User: How can a binder cover a patch of hydrophobic helical side chains while also suiting the charged groups and exposed backbone around it? That is the problem on this RNA polymerase sigma-70 domain-containing protein from Alphaproteobacteria.

The target sequence: MSLLEKAMEDLNDREKDIITERRLKDEPVTLEDLSKVYNVSRERIRQIEVRAFEKLQKAMVRAAKEEGMPLKA

The starting 92-residue minibinder: PPEGLARLEAYLAEIRRHVKRNLAILRARRASPNARRFSLGLFGQIFRPAVQSFAEENGVDVDYALAEADRLFEELDEELEEQLAEEAAQQQ

The two are predicted to dock like this:
């Protein structure tokens, strides 16, 4: 399992979907598309994406350290 | 070159090895091109502060160390794009 896949496990279903649809697919959907899917404003989707990305970064650091990558100190 | 520079070079080589191993896992699992680019971008972001701390602890000029880290990830980006282009050509 890649570190990205491990880190994604820390996200909830909506966070995973937004990151997947916005960043991981070859034809990313727009904020507008997701706002319609989740019935929230585009700005709310952007806020969720930013928080999801921050969570993913932290999870990636933790997973990398567990695998012995040189992130210590 | 001082010992600190030799240690920086070894540290960056270790980072390169780990990052390449993880990108190879994504390639083997047939992750999309954007998933592979996204993962590499994340590695760059999480390792940059680590390189700064390493330079500080080892008496290496921080600006120099960060420039070397940036060059490493630019090289990895180029390698990934070459792989993606080759893979796209093989599908034709």
């Amino acid at each position: 399992m890649s570190l990205l896949e491990k880190a994604m496990e820390d996200l909830n279903d909506r966070e995973k979907d937004i990151i997947t649809e916005r960043r991981l697919k070859d034809e990313p959907v727009t904020l507008e598309d997701l706002s319609k899917v989740y019935n929230v404003s585009r700005e709310r989707i952007r806020q969720i994406e930013v928080r999801a990305f921050e969570k993913l970064q932290k999870a990636m650091v933790r997973a990398a350290k567990e695998e012995g990558m040189p992130l210590k100190a | 070159p001082p010992e600190g520079l030799a240690r920086l070079e070894a540290y960056l080589a270790e980072i390169r090895r780990h990052v390449k191993r993880n990108l190879a896992i994504l390639r083997a699992r047939r992750a999309s091109p954007n998933a592979r680019r996204f993962s590499l971008g994340l590695f760059g972001q999480i390792f940059r502060p680590a390189v700064q701390s390493f330079a500080e602890e080892n008496g290496v000029d921080v600006d120099y160390a960060l420039a070397e880290a940036d060059r490493l990830f630019e090289e990895l980006d180029e390698e990934l794009e070459e792989q993606l282009a080759e893979e796209a050509a093989q599908q034709q």

Model: It needs nonpolar side chains that fit the patch and polar partners for the rim. Every structure here is computed, and each swap's effect is deduced from how a prediction model scores the interface, so nothing is measured. Residues belong to the binder unless marked as the target's.

User: What does Ile25Val + Ala35Leu do?

Model: It is predicted to diminish binding, so the parent sequence, meaning the best design so far, stays. In helix 1, Val25 still meets target Ser2. In helix 2, Leu35 touches target Leu4, losing alanine's packing and backbone hydrogen bond with target Leu24. The added bulk may push the backbones apart.

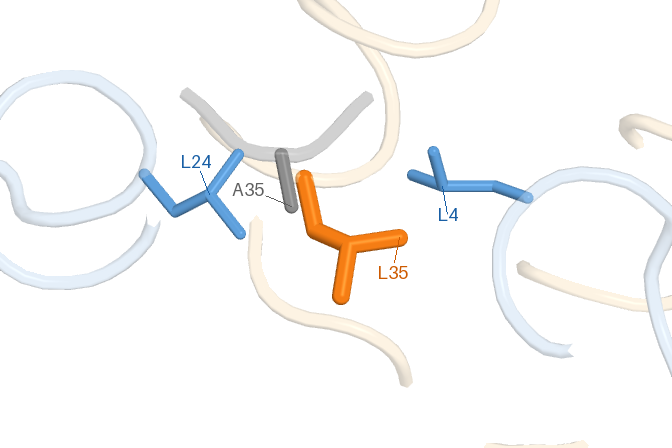
Ala35Leu beside target Leu4 and Leu24, with the old side chain gray, the new one orange and target residues blue. These views use one predicted model apiece and draw its polar contacts as dashes; the text counts only contacts that most of the models share.

User: And His18Thr + Phe43Leu?

Model: Predicted affinity increases, and this mutant becomes the parent sequence. Thr18, in helix 1, keeps target Met69 but drops Pro70. Leu43, in helix 2, keeps target Met60 but drops Leu3 and Met69. Smaller side chains may let the helices settle better, since Ile25 now reaches target Met1 and Leu26 reaches target Glu5.

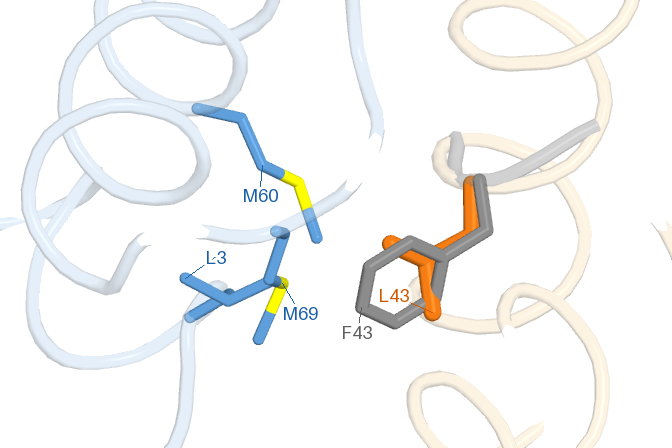
Phe43Leu with target Leu3, Met60 and Met69.

User: What about Leu26Phe + Ala35Glu?

Model: This mutant is far inferior by the score. Phe26 trades target Glu5 for Leu4, and Asn22 loses its hydrogen bond to the target's Leu3 backbone. Glu35 puts a charge against nonpolar target Leu24, which is probably costly.

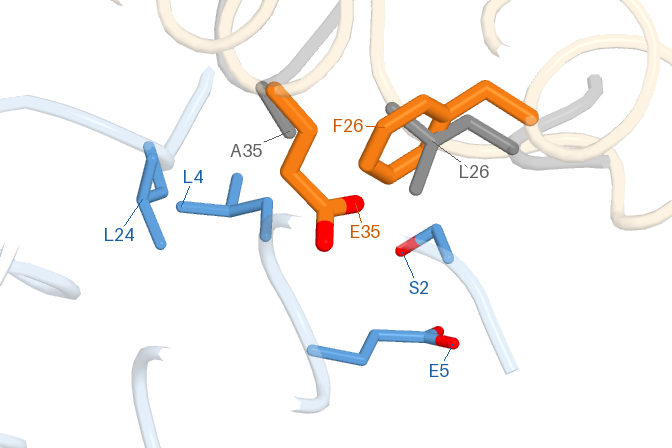
Leu26Phe + Ala35Glu with target Ser2, Leu4, Glu5 and Leu24.

User: How does Ile15Val + Thr18Asn fare?

Model: Predicted affinity is essentially unchanged, so the parent sequence stays. Either side chain at 15 only grazes target Pro70, and Asn18 rests on target Met69 as threonine does.

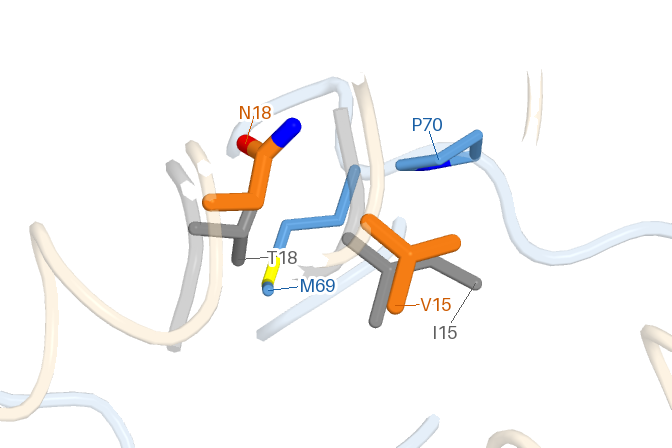
Ile15Val + Thr18Asn with target Met69 and Pro70.

User: Leu43Phe + Ala50Gly?

Model: Predicted affinity decreases. Phe43 regains target Leu3 and Met69, so more contact need not mean a better fit. Gly50 may also be responsible: like alanine it hardly reaches the target, but glycine tends to loosen helices.

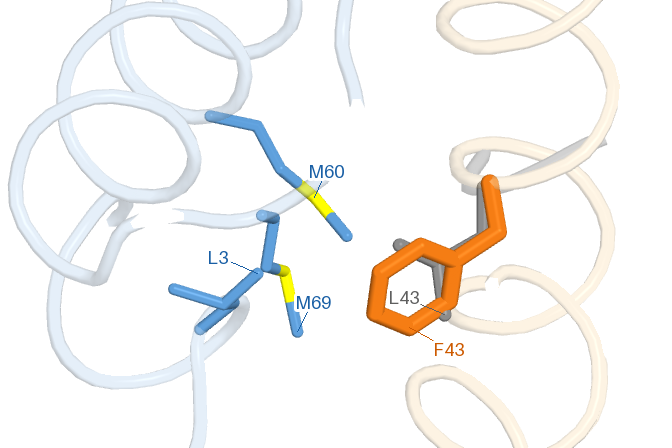
Leu43Phe with target Leu3, Met60 and Met69.

User: What happens with Tyr11Met + Phe38Glu?

Model: The pair is predicted to diminish binding. Phe38 lies among target Leu4, Ile19, Arg23, Leu24, Phe53 and Leu56. Glutamate forms a salt bridge with target Arg23 but gives up Leu4, Ile19 and Leu56, probably a poor exchange in so oily a pocket. Met11 also loses tyrosine's hydrogen bond to the target's Pro70 backbone.

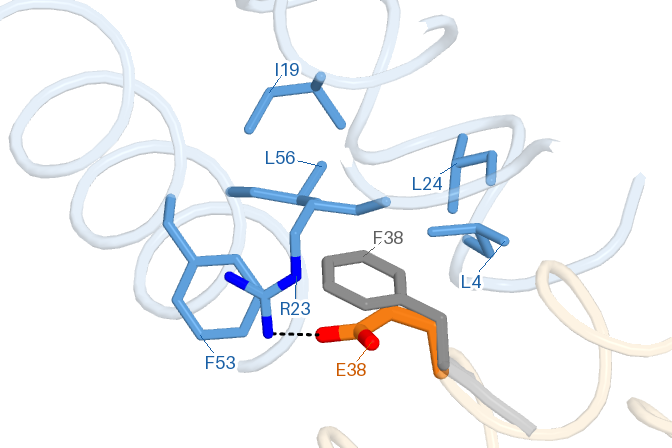
Phe38Glu with target Leu4, Ile19, Arg23, Leu24, Phe53 and Leu56.

User: And Leu26Ser + Ala50Leu?

Model: It is inferior by the score. Leu50 sits more fully against target Leu71, but the small Ser26 loses target Glu5 and scarcely reaches Ser2. That loss may outweigh the gain.

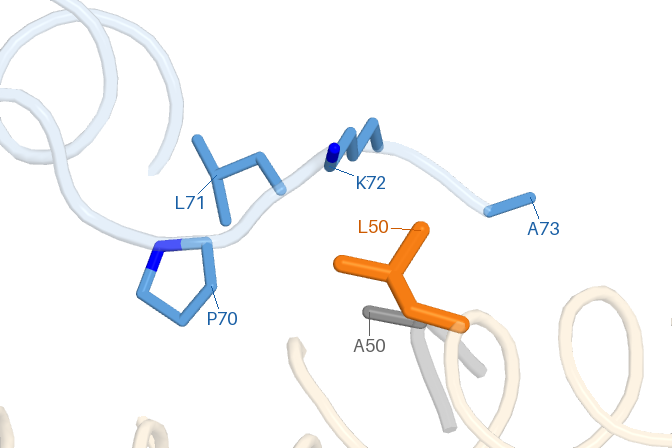
Ala50Leu with target Pro70, Leu71, Lys72 and Ala73.

User: What does Arg21Phe + Leu26Arg do?

Model: Predicted affinity decreases sharply. Arg21's salt bridge to target Glu67 disappears, and phenylalanine finds no lasting partner. Arg26 replaces leucine's packing with a hydrogen bond to target Ser2, while Asn22 loses its bond to target Leu3. The new bond seems poor compensation.

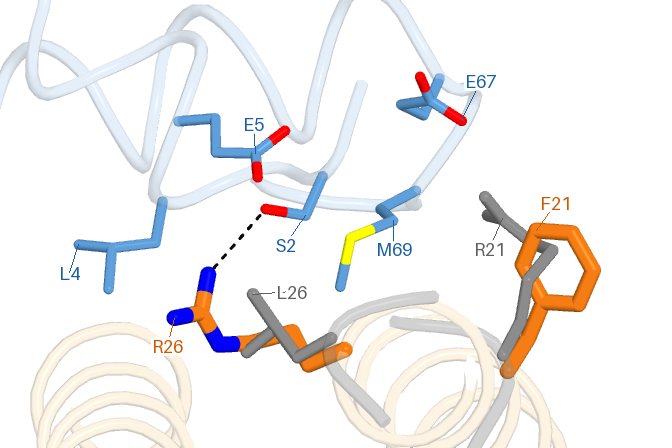
Arg21Phe + Leu26Arg with target Ser2, Leu4, Glu5, Glu67 and Met69.

User: Tyr11Leu + Asn22Thr?

Model: These swaps are predicted to diminish binding greatly. Leu11 still touches target Pro70 but has no hydroxyl to bond with its backbone. Thr22 likewise loses asparagine's bond to the target's Leu3 backbone. Polar groups with enough reach probably help secure these edges.

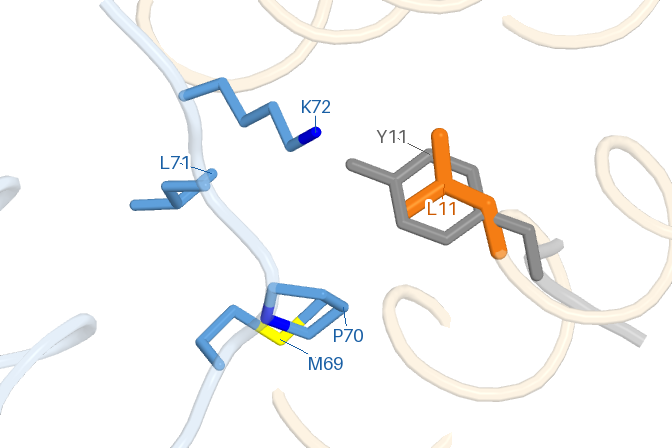
Tyr11Leu with target Met69, Pro70, Leu71 and Lys72.

User: How about Arg21Tyr + Ala35Pro?

Model: By the score, this mutant is inferior. Tyr21 forfeits the salt bridge to target Glu67. Pro35 still meets target Leu24, though its ring may constrain the backbone early in helix 2.

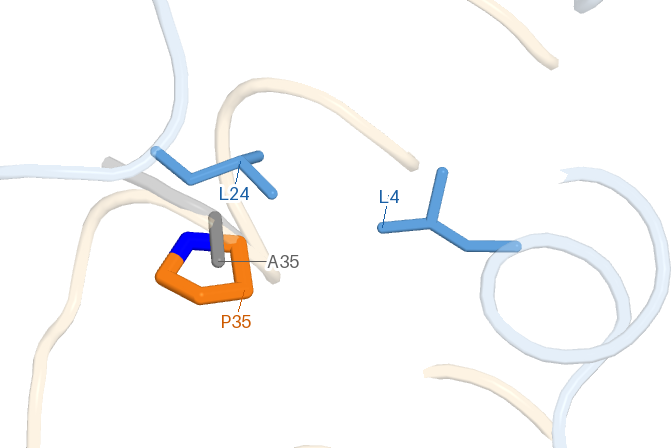
Ala35Pro with target Leu4 and Leu24.

User: And Ser39Phe + Ile46Met?

Model: It is predicted to boost binding, and both swaps join the parent sequence. Where serine touches only target Leu4, Phe39 spans target Leu3, Leu4 and Met60. Met46 keeps target Met60, Val61 and Leu71 and adds Ala64. Fuller coverage of the hydrophobic patch by helix 2 apparently outweighs Asn22 losing its hold on target Leu3.

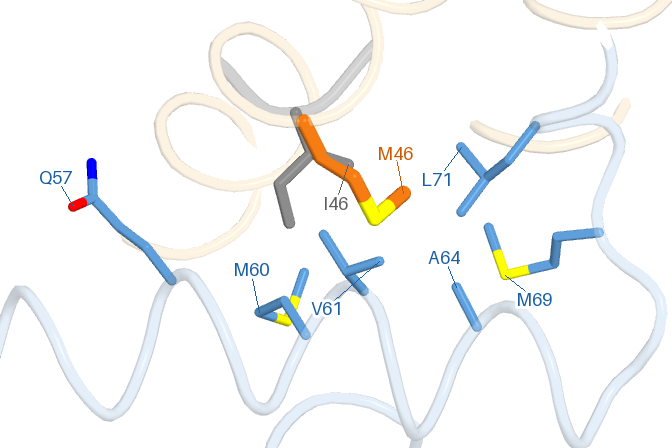
Ile46Met with target Met60, Val61, Ala64 and Leu71.

User: What about Leu26Pro + Asn34His?

Model: Predicted affinity decreases steeply. Leu26 now only brushes target Ser2, so proline, which makes no stable contact, may hurt mainly by distorting helix 1. His34 lies against target Lys25 and Asp26 but lacks asparagine's hydrogen bond to that lysine's backbone.

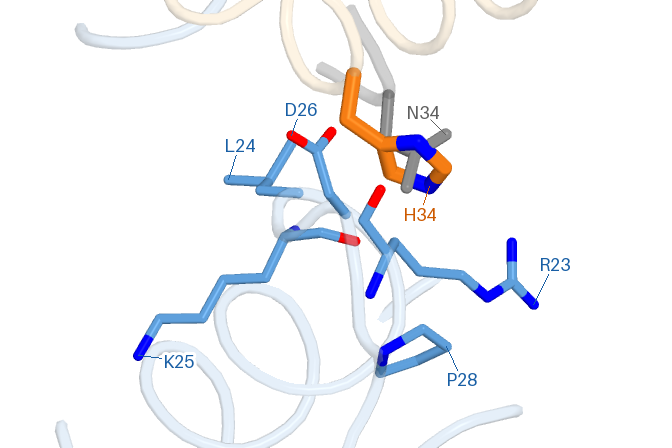
Asn34His with target Leu24, Lys25 and Asp26.

User: Gln45Asn + Met46Ile?

Model: The mutant is inferior by the score. Asn45 keeps the hydrogen bond to target Gln57 but no longer reaches Phe53, and Ile46 loses target Ala64. Shorter reach at either position could explain it.

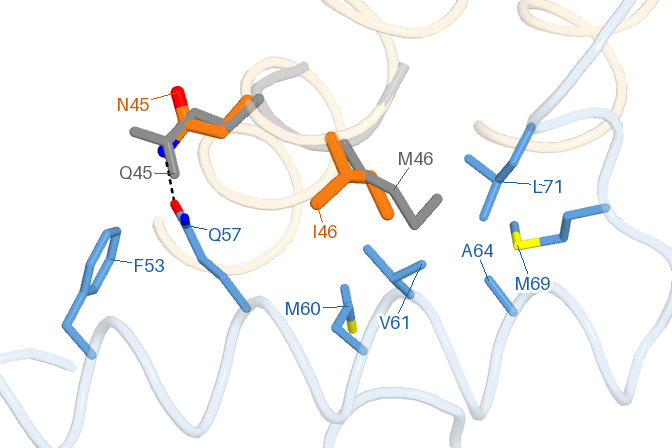
Gln45Asn + Met46Ile with target Phe53, Gln57, Met60 and Ala64.

User: How does Ile25Trp + Ala35Asn fare?

Model: It is predicted to diminish binding substantially. Trp25 adds target Met1 and Glu5, and Asn35 stays on target Leu24, so their contacts do not explain the drop. Crowding near position 35 is possible, as neighboring Asn34 stops packing against target Lys25.

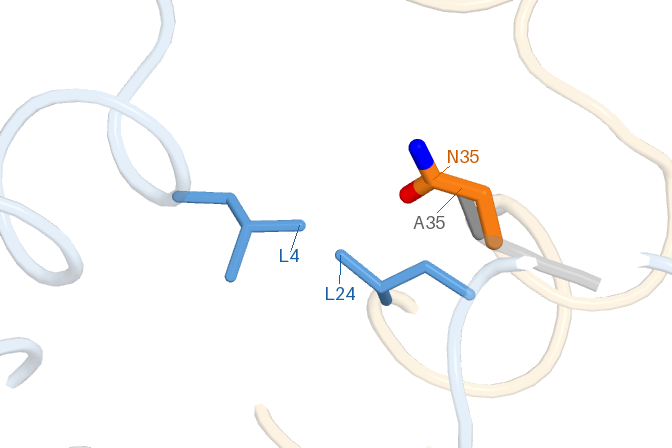
Ala35Asn with target Leu4 and Leu24.

User: And Pro33Glu + Phe47Leu?

Model: Predicted affinity decreases. Glu33 makes a backbone hydrogen bond to target Asp26, where proline simply packs, but brings two negative charges together. Leu47 keeps target Met69 while losing the aromatic ring's contacts with target Pro70 and Leu71. Repulsion and reduced coverage are both plausible causes.

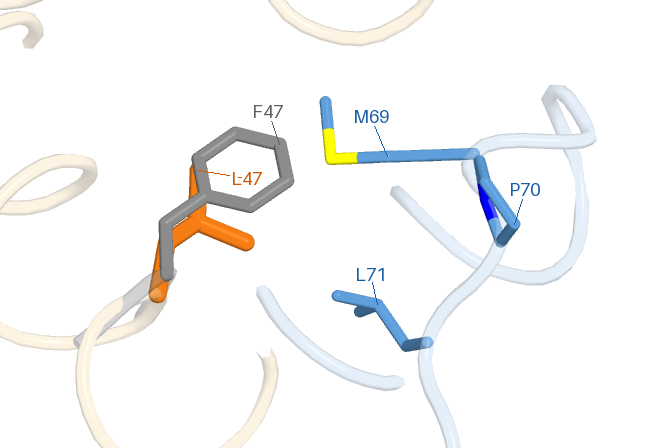
Phe47Leu with target Met69, Pro70 and Leu71.

User: What does Asn22Gln + Met46Ile do?

Model: It is inferior to the parent sequence by the score. The longer Gln22 settles on target Leu3 and Met69, which asparagine only skims, but that may not make up for Ile46 losing target Ala64.

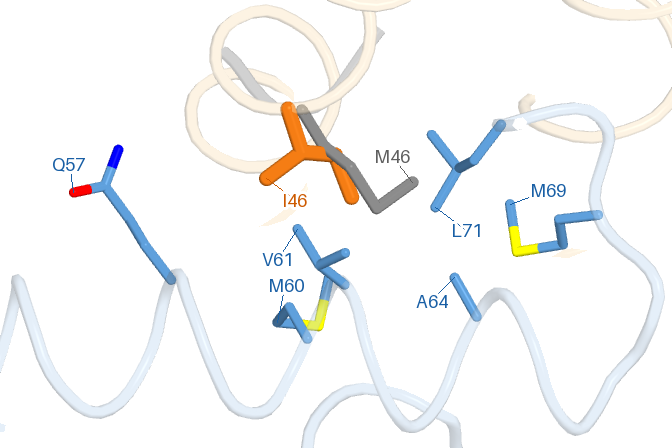
Met46Ile with target Met60, Val61, Ala64 and Leu71.

User: Gln45Phe + Ala50Pro?

Model: Predicted binding holds about level, and neither swap is kept. Phe45 loses the hydrogen bond to target Gln57 and the contact with target Phe53, while Pro50 touches target Leu71 as alanine does. The contacts leave unexplained why these losses, and a proline in a helix, are tolerated.

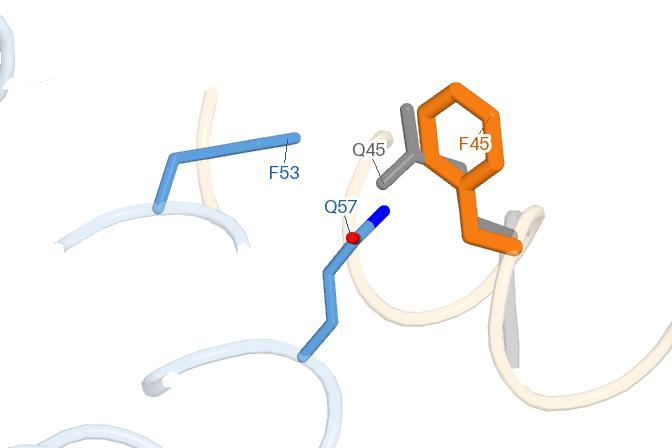
Gln45Phe with target Phe53 and Gln57.

User: How about Tyr11Gly + Arg29Lys?

Model: Predicted affinity decreases greatly. Gly11 gives up tyrosine's packing and its hydrogen bonds to the target backbone at Pro70 and Lys72, and may destabilize helix 1. Lys29 gains a salt bridge to target Glu5, which arginine hardly touches, but this is apparently too little.

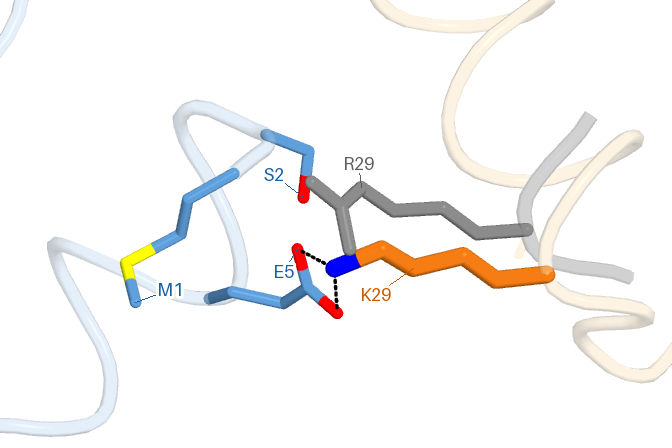
Arg29Lys with target Met1, Ser2 and Glu5.

User: What happens with Ala35Phe + Met46Ile?

Model: This mutant is much inferior by the score. Phe35 adds target Leu4 and Glu5, but Phe38 loses target Ile19 and Ile46 loses target Ala64. The other Met46Ile mutants suffer less, which suggests that bulk at 35 adds a penalty.

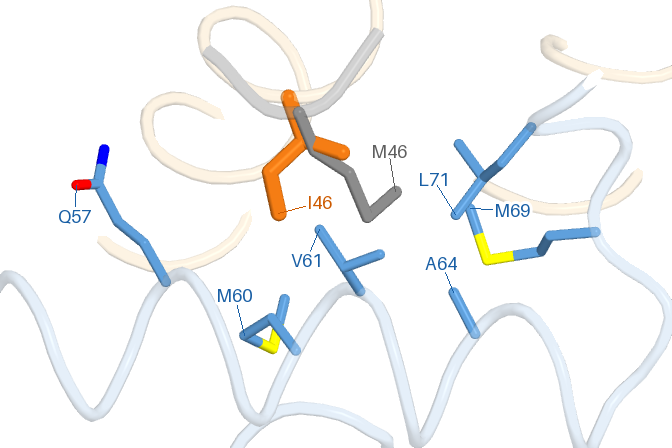
Met46Ile with target Met60, Val61, Ala64 and Leu71.

User: Which design is best overall?

Model: The one carrying His18Thr + Ser39Phe + Phe43Leu + Ile46Met. It is superior to the start by the score, and its interface is predicted with confidence.

Its sequence: PPEGLARLEAYLAEIRRTVKRNLAILRARRASPNARRFFLGLLGQMFRPAVQSFAEENGVDVDYALAEADRLFEELDEELEEQLAEEAAQQQ

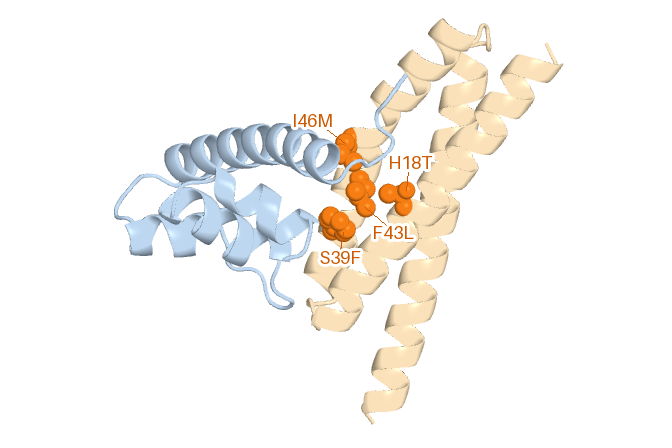
The final complex, with the target pale blue, the binder pale orange and side chains that differ from the start as orange spheres.

User: So what does this target want from a binder?

Model: The swaps come in pairs, so individual preferences are inferences. The predictions favor a hydrophobic face on helix 2: Phe38 and Leu42 against target Phe53 and Leu56, Phe39 across target Leu3, Leu4 and Met60, a long, flexible Met46 reaching target Ala64, and Phe47 along target Met69 to Leu71. At 43 they lean toward leucine over phenylalanine.

Around the rim, they favor side chains that hydrogen-bond to the target's backbone, notably Tyr11 and Asn34, along with leucine at 26 and a small alanine at 35. Every mutant that replaces one of these four fares worse.

They disfavor bulk at 35, charge in the pocket around Phe38, an acid beside target Asp26, aromatic replacements for Arg21, and glycine at 11 or 50. Extra contacts alone are a poor guide: added size appears to pay where it fits the hydrophobic patch.